# Side-chain recognition in a minibinder against an Asp23 family protein

The target, an Asp23 family protein from Actinomycetes or possibly one domain of it, has the sequence: MIDEETRDKIVAAVGGVSGLRPATPLGAGDPAWWPWDTRRYAVDLGPTTVEVRVIAAALPLPPLLNLAAEAVRGVLHGTRWENAALRLVVTELDAAAFADDQGG

The starting design is an 84-residue minibinder: SKAAQREVRRIKRKALAAFDEPPNPNADTVIDVTIAIELKAGSLLKINARQEFPPDPKKVEKDRQKLMRKIAKEFDKVLKRLRQ

This is the structural model for those sequences.
């Protein structure tokens, strides 16, 4: 129960970072209606390590990853994972990250 | 084609700029990315690259440069094919 609540909060925290979303098994091509448990695929709550897998739809990456790390650390504060090592995995850059609004 | 080559070079520049600074050392970061883009000419650009960034501020710039070299290498393979 606490683990599931924490996973939900982490998924929400990543989704709150504009340009990031939790990773899914098929990646950027996954249909929105596809039935999978994003919490279990995107979030691994281990005793010493928390791993979060993300897809990026915007660039540059370092500011987005910094925001994600801060957001996840905030979720983990006060939990048994507060001092766990945080591991962020970027599994895909969505084609939207490479869109060129200014034209060529 | 020349148009496809220009498009790939533009995407390459943007992909490399994605890492114009290293990740924050507060988290162990893994970049294990697939980049898949349909070019305007209709062909598919597909790039894969992986680099770990342990939270070590002494090594993070070296690790960033390694990732940039891996990405550049993959794009250069595509450009070589397009020139043939």
């Amino acid at each position: 129960m606490i683990d599931e609540e924490t996973r939900d909060k982490i998924v929400a925290a990543v989704g709150g970072v504009s340009g990031l979303r939790p990773a899914t098994p098929l990646g950027a091509g996954d249909p929105a209606w596809w039935p999978w448990d994003t919490r279990r695929y995107a979030v691994d709550l281990g005793p010493t390590t928390v791993e979060v897998r993300v897809i990026a739809a915007a660039l540059p990456l370092p500011p987005l990853l910094n925001l994600a790390a801060e957001a996840v650390r905030g979720v983990l504060h006060g939990t048994r994972w507060e001092n766990a090592a945080l591991r962020l995995v970027v599994t895909e850059l969505d084609a939207a990250a490479f869109a060129d609004d200014q034209g060529g | 084609s020349k148009a496809a080559q220009r498009e790939v070079r533009r995407i390459k520049r943007k992909a490399l700029a994605a890492f114009d600074e290293p990740p924050n050392p507060n988290a162990d970061t893994v970049i294990d990315v697939t980049i898949a883009i349909e070019l305007k000419a209709g062909s598919l650009l597909k790039i894969n690259a992986r680099q770990e960034f342990p939270p070590d501020p002494k090594k993070v710039e070296k690790d960033r440069q390694k990732l940039m070299r891996k990405i550049a290498k993959e794009f250069d393979k595509v450009l070589k094919r397009l020139r043939q």

All structures and outcomes here are computed predictions, and none has been tested by experiment.

## The site

The binder's first strand pairs with the target through backbone hydrogen bonds to target Leu88, Val90 and Leu93. At one end of this pairing, target Arg87 forms salt bridges with binder Asp28 and Glu52. At the other, side chains from the binder's first helix and first strand gather around target Phe98. The end of that helix and the following loop rest against target Leu59 and Leu61.

Each mutant is made from the incumbent, the best design so far, and compared with it. A mutation is carried forward only when its mutant becomes the incumbent. All mutations are in the binder.

## Val33→Tyr

The Val33→Tyr mutant is expected to be a weaker binder than the starting design. Valine lies in the pairing strand, against target Leu93. With tyrosine, no reliable binding arrangement emerges, possibly because the ring is too large for a position so close to the paired backbones.

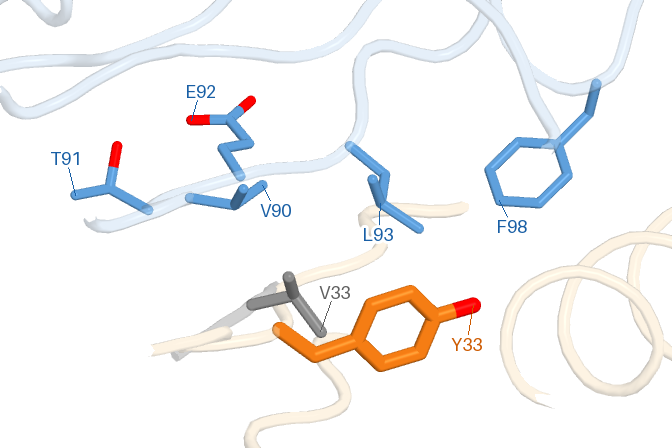
Val33→Tyr, with the old side chain in gray, the new one in orange, and target residues including Val90, Leu93 and Phe98 in blue. Dashes in these pictures mark polar contacts in a single prediction; the description keeps to bonds found in a majority of the models.

## Ile37→Tyr

Ile37→Tyr leaves predicted binding about the same. Farther along the strand, both side chains touch target Ala95 and Phe98. This position appears to have room for a ring but to gain nothing from it.

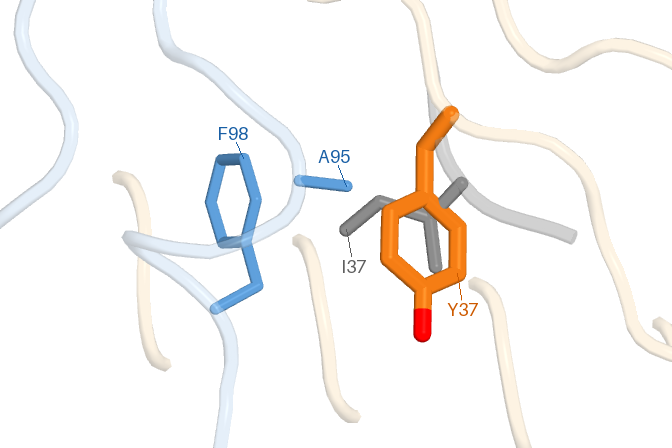
Ile37→Tyr beside target Ala95 and Phe98.

## Glu21→Phe

A weaker binder is expected from Glu21→Phe. The glutamate, in the loop after the first helix, only grazes target Pro62. Aromatic rings often stack well on proline, but this mutant cannot be placed on the target with confidence, and the slight original contact does not explain why.

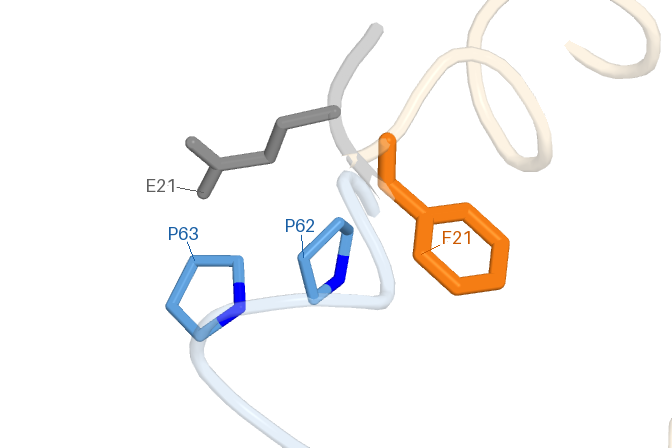
Glu21→Phe near target Pro62 and Pro63.

## Val33→Arg

With Val33→Arg, the design is expected to be a far weaker binder. Valine's packing against target Leu93 gives way to an uncertain complex. Like tyrosine, arginine is probably too big here, and putting a charge against a nonpolar surface may add to the cost.

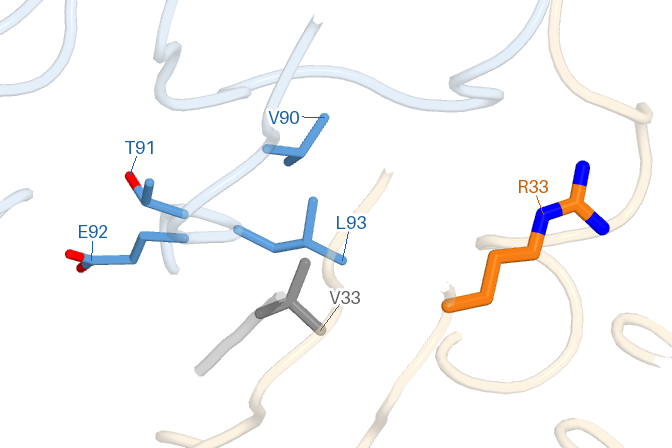
Val33→Arg laid onto the earlier design's pose, with target Val90 through Leu93.

## Arg10→Gln

The Arg10→Gln mutant is expected to bind about as well as the incumbent. From the first helix, arginine forms a salt bridge with target Asp100 and a hydrogen bond to the backbone of target Phe98. Glutamine keeps no lasting contact, and binder Lys14 also loses its bond to target Ala99. These polar links seem to add little, perhaps because water competes for them.

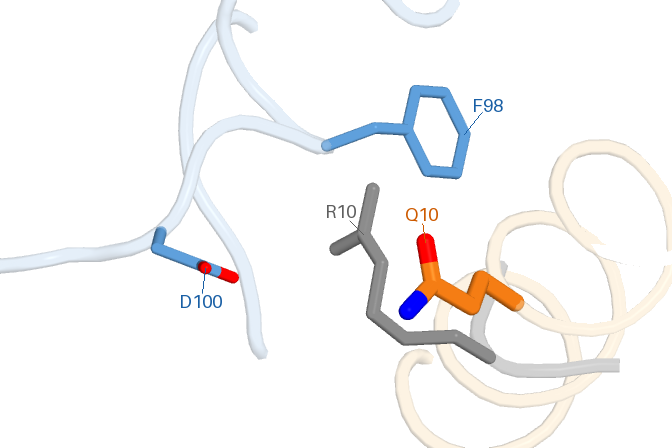
Arg10→Gln with target Phe98 and Asp100.

## Val30→Ala

Val30→Ala makes little difference to expected binding. Valine lies against target Arg87 and Val89, with its backbone bonded to target Leu88 and Val90. Alanine gives up that packing, and the binder shifts so that it pairs with target Leu86 and Leu88. Binder Ile31 moves from target Val90 to Leu65, among other exchanges, so new contacts may offset the lost ones.

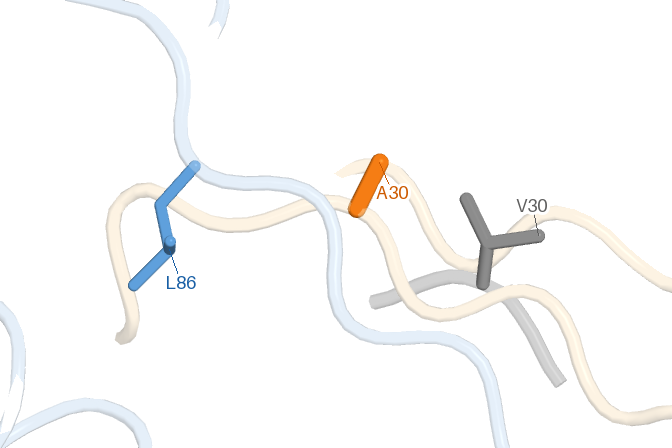
Val30→Ala near target Leu86, with the old binder laid onto the new pose.

## Ala15→Ile

Ala15→Ile is expected to give a weaker binder. The alanine's methyl group reaches from the first helix to target Phe98, whereas the mutant has no well-defined placement. A branched side chain probably crowds a space that suits a small one.

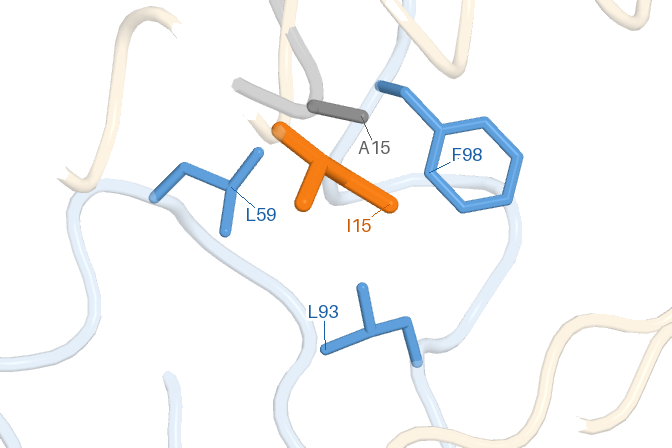
Ala15→Ile among target Leu59, Leu93 and Phe98.

## Glu21→Trp

The Glu21→Trp mutant is expected to be a weaker binder. Glutamate's glancing contact with target Pro62 is replaced by no dependable arrangement. Both aromatic residues tried here fare poorly, which suggests that this loop position disfavors bulky rings, though the contacts offer no clear cause.

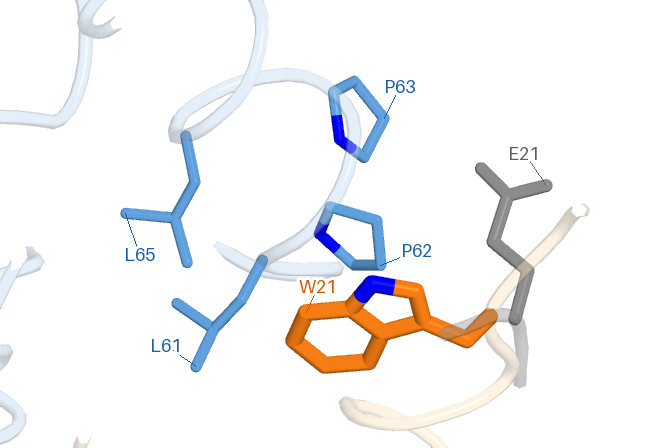
Glu21→Trp with target Leu61, Pro62, Pro63 and Leu65.

## Asp28→Asn

Predicted binding holds steady with Asp28→Asn. At the start of the pairing strand, the neutral amide gives up the salt bridge to target Arg87 but still rests against it, and the backbone bond to target Leu88 survives. Binder Arg10 also loses its salt bridge to target Asp100. Neither charge pair appears essential.

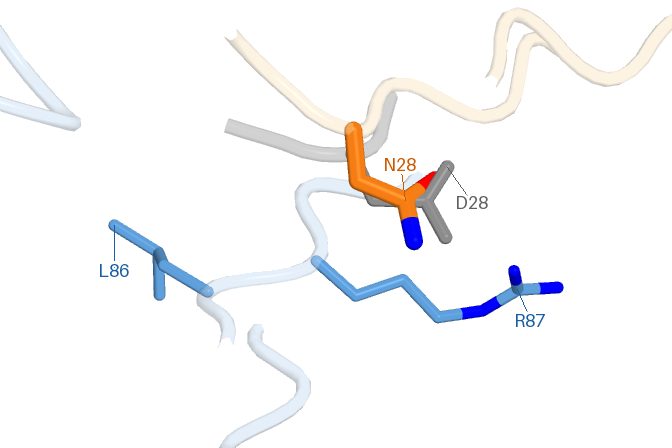
Asp28→Asn beside target Leu86 and Arg87.

## Asn26→Asp

Asn26→Asp is expected to yield neither a stronger nor a weaker binder. Neither residue holds a contact with the target from this loop position. Small rearrangements elsewhere seem to cancel: binder Asp32 gains a salt bridge to target Arg87, for example, while binder Arg10 loses its own to target Asp100.

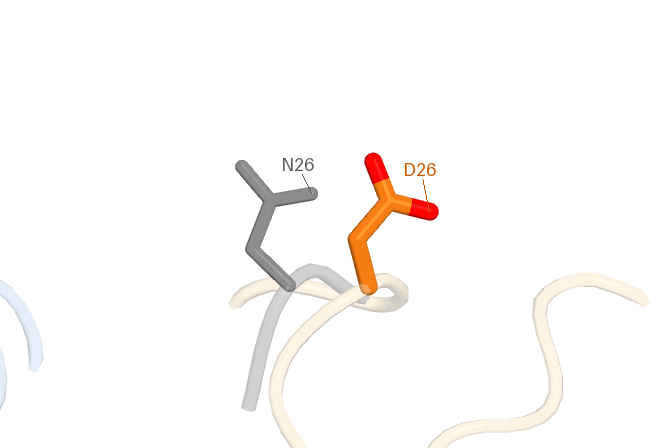
Asn26→Asp, with the old binder laid onto the new pose and no target residue near enough to draw.

## Lys14→Phe

Lys14→Phe is expected to make the design a weaker binder. This helix lysine lies along target Phe98 and hydrogen-bonds to the backbone of target Ala99, while the mutant's position on the target is uncertain. That bond was lost without penalty in Arg10→Gln, so the likelier problem is a rigid ring replacing a flexible chain.

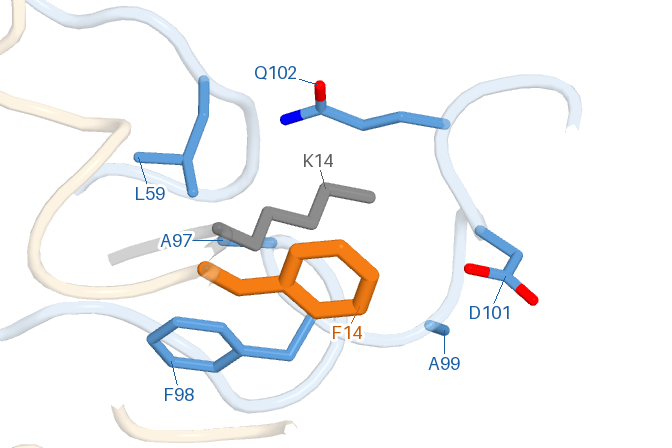
Lys14→Phe with target residues including Leu59, Phe98, Ala99 and Asp101.

## Thr34→Val

The Thr34→Val mutant is expected to match the incumbent. Threonine's backbone pairs with target Leu93, whereas valine's pairs with target Val90 and its side chain meets target Val89. Binder Ile31 and Val33 lose their packing on target Val90 and Leu93, respectively. The strand seems to find a different alignment of similar worth.

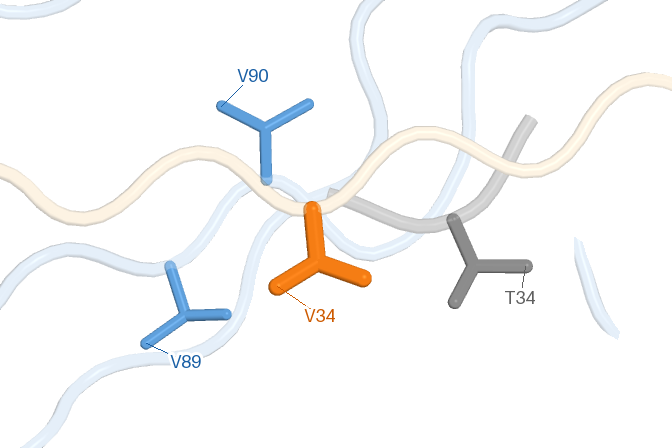
Thr34→Val by target Val89 and Val90, with the old binder laid onto the new pose.

## Ala27→Val

The Ala27→Val mutant is expected to be a far stronger binder, and it becomes the incumbent. Alanine, in the loop just before the pairing strand, makes no persistent contact, but valine reaches target Leu88. Binder Asn24 also gains a hydrogen bond to target Asn66, while binder Glu52 loses its salt bridge to target Arg87. The gain plausibly comes from valine's extra methyl groups covering nonpolar surface at the end of the pairing.

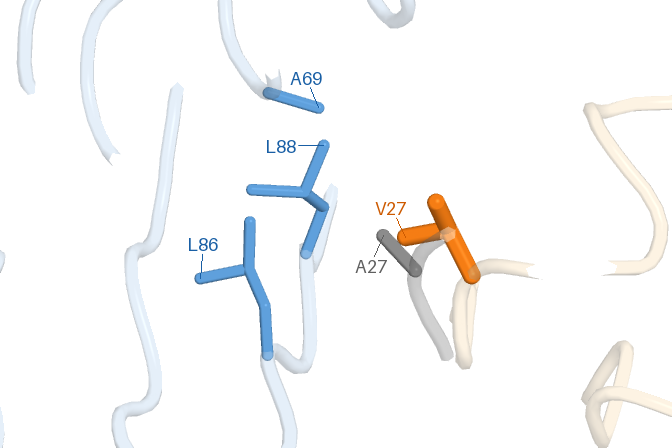
Ala27→Val with target Ala69, Leu86 and Leu88.

## Ile31→Leu

Against the new incumbent, Ile31→Leu is expected to produce a weaker binder. Both isomers touch target Val90, but with leucine, binder Val33 loses contact with target Val90 and Glu92. Isoleucine branches next to the backbone, a shape that favors strands, and may hold this segment in place better.

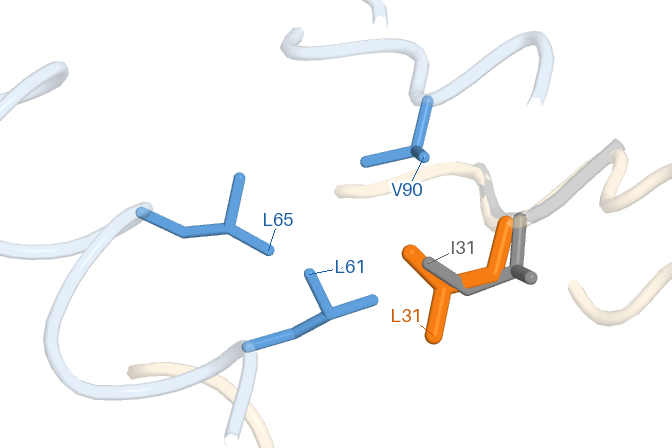
Ile31→Leu among target Leu61, Leu65 and Val90.

## Phe19→Leu

A far stronger binder is expected from Phe19→Leu, which joins Val27 in the incumbent. Just past the first helix, phenylalanine leans on target Leu61, whereas leucine meets target Pro62. Binder Asp20 now reaches target Pro60, binder Val27 reaches target Leu86, and binder Ile31 reaches target Leu61. Binder Asn24 loses its bond to target Asn66, and binder Val33 its contacts with target Val90 and Glu92, so those are evidently dispensable here. The smaller side chain may let the whole loop settle more closely on this nonpolar patch.

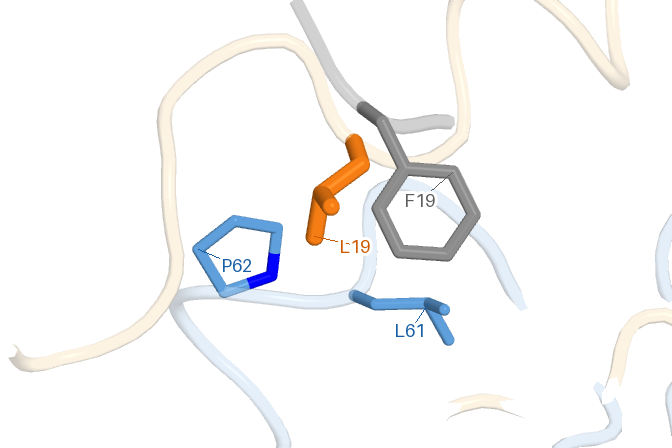
Phe19→Leu beside target Leu61 and Pro62.

## Asp32→Glu

Asp32→Glu leaves expected binding essentially unchanged. Both strand residues pair with the backbone of target Val90 and touch target Thr91. Lengthening the acidic side chain adds no new interaction.

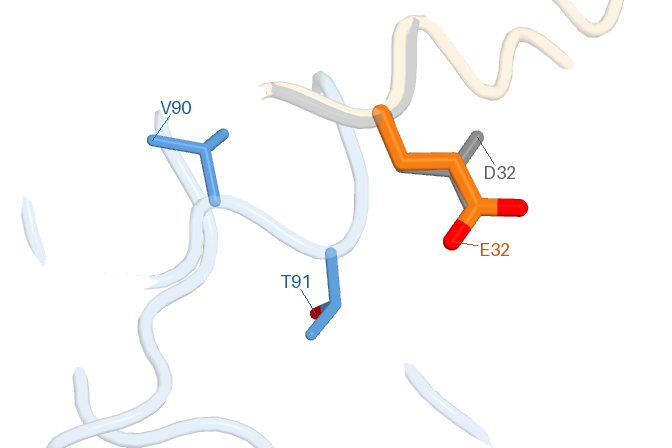
Asp32→Glu with target Val90 and Thr91.

## Ala18→Leu

The Ala18→Leu mutant is expected to bind on a par with the incumbent. At the end of the helix, either residue touches target Leu59 and makes a backbone bond to target Leu61. Nearby packing is traded, apparently evenly: binder Leu19, for instance, gains contact with target Leu61 as binder Ile31 loses it.

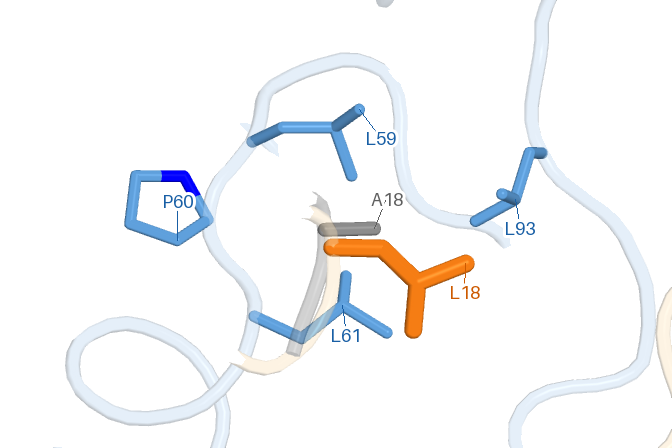
Ala18→Leu with target Leu59, Pro60, Leu61 and Leu93.

## Asp20→Leu

With Asp20→Leu, a far weaker binder is expected. Aspartate rests against target Pro60, but leucine finds no stable partner. Binder Val27 also loses target Leu86, although binder Ile35 gains target Leu93. The short polar side chain may support a loop shape that presents its neighbors to the target.

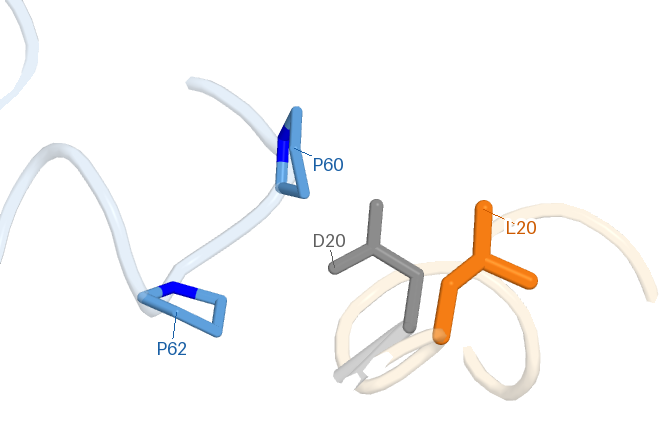
Asp20→Leu near target Pro60 and Pro62.

## Asp32→Asn

The Asp32→Asn mutant is expected to be a stronger binder and takes over as incumbent. Asparagine keeps the backbone pairing with target Val90 and the contact with target Thr91, and adds a side-chain hydrogen bond to the Val90 backbone. An amide can donate a hydrogen bond where a carboxylate cannot, which may explain why asparagine helps and glutamate does not.

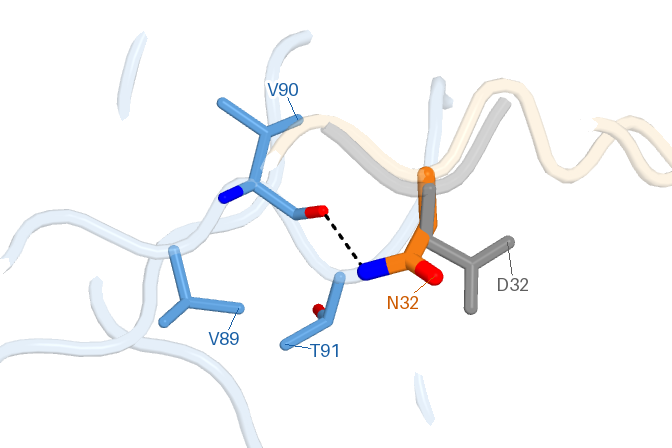
Asp32→Asn beside target Val89, Val90 and Thr91.

## The final design

The best design overall combines Ala27→Val, Phe19→Leu and Asp32→Asn. Its interface is predicted with confidence, and it is expected to be a far stronger binder than the start.

Its sequence is: SKAAQREVRRIKRKALAALDEPPNPNVDTVINVTIAIELKAGSLLKINARQEFPPDPKKVEKDRQKLMRKIAKEFDKVLKRLRQ

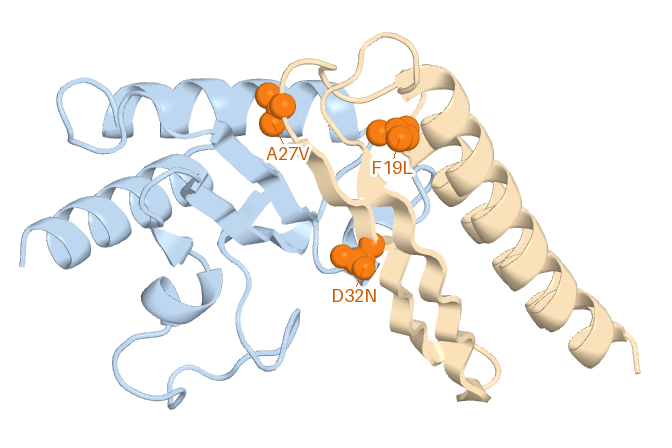
The final complex, with the target pale blue, the binder pale orange, and the changed side chains Leu19, Val27 and Asn32 as orange spheres.

## What this target wants

The predictions favor a binder strand paired along target Leu86 to Leu93. They prefer branched nonpolar residues at binder positions 31 and 33, isoleucine and valine respectively, with a hydrogen-bond donor, asparagine, between them. In the preceding loop they favor valine at 27 against target Leu86 and Leu88, leucine at 19 against target Pro62, and aspartate at 20 beside target Pro60. Target Phe98 stays surrounded by binder Ile11, Lys14, Ile35 and Ile37, with a small residue preferred at 15.

The predictions disfavor large side chains at binder positions 15 and 33, aromatic rings at 14 and 21, and leucine at 20 or 31. Salt bridges to target Arg87 and Asp100 can be lost at little computed cost. Close nonpolar fit and hydrogen bonding along the paired strands appear to matter more than added bulk or charge.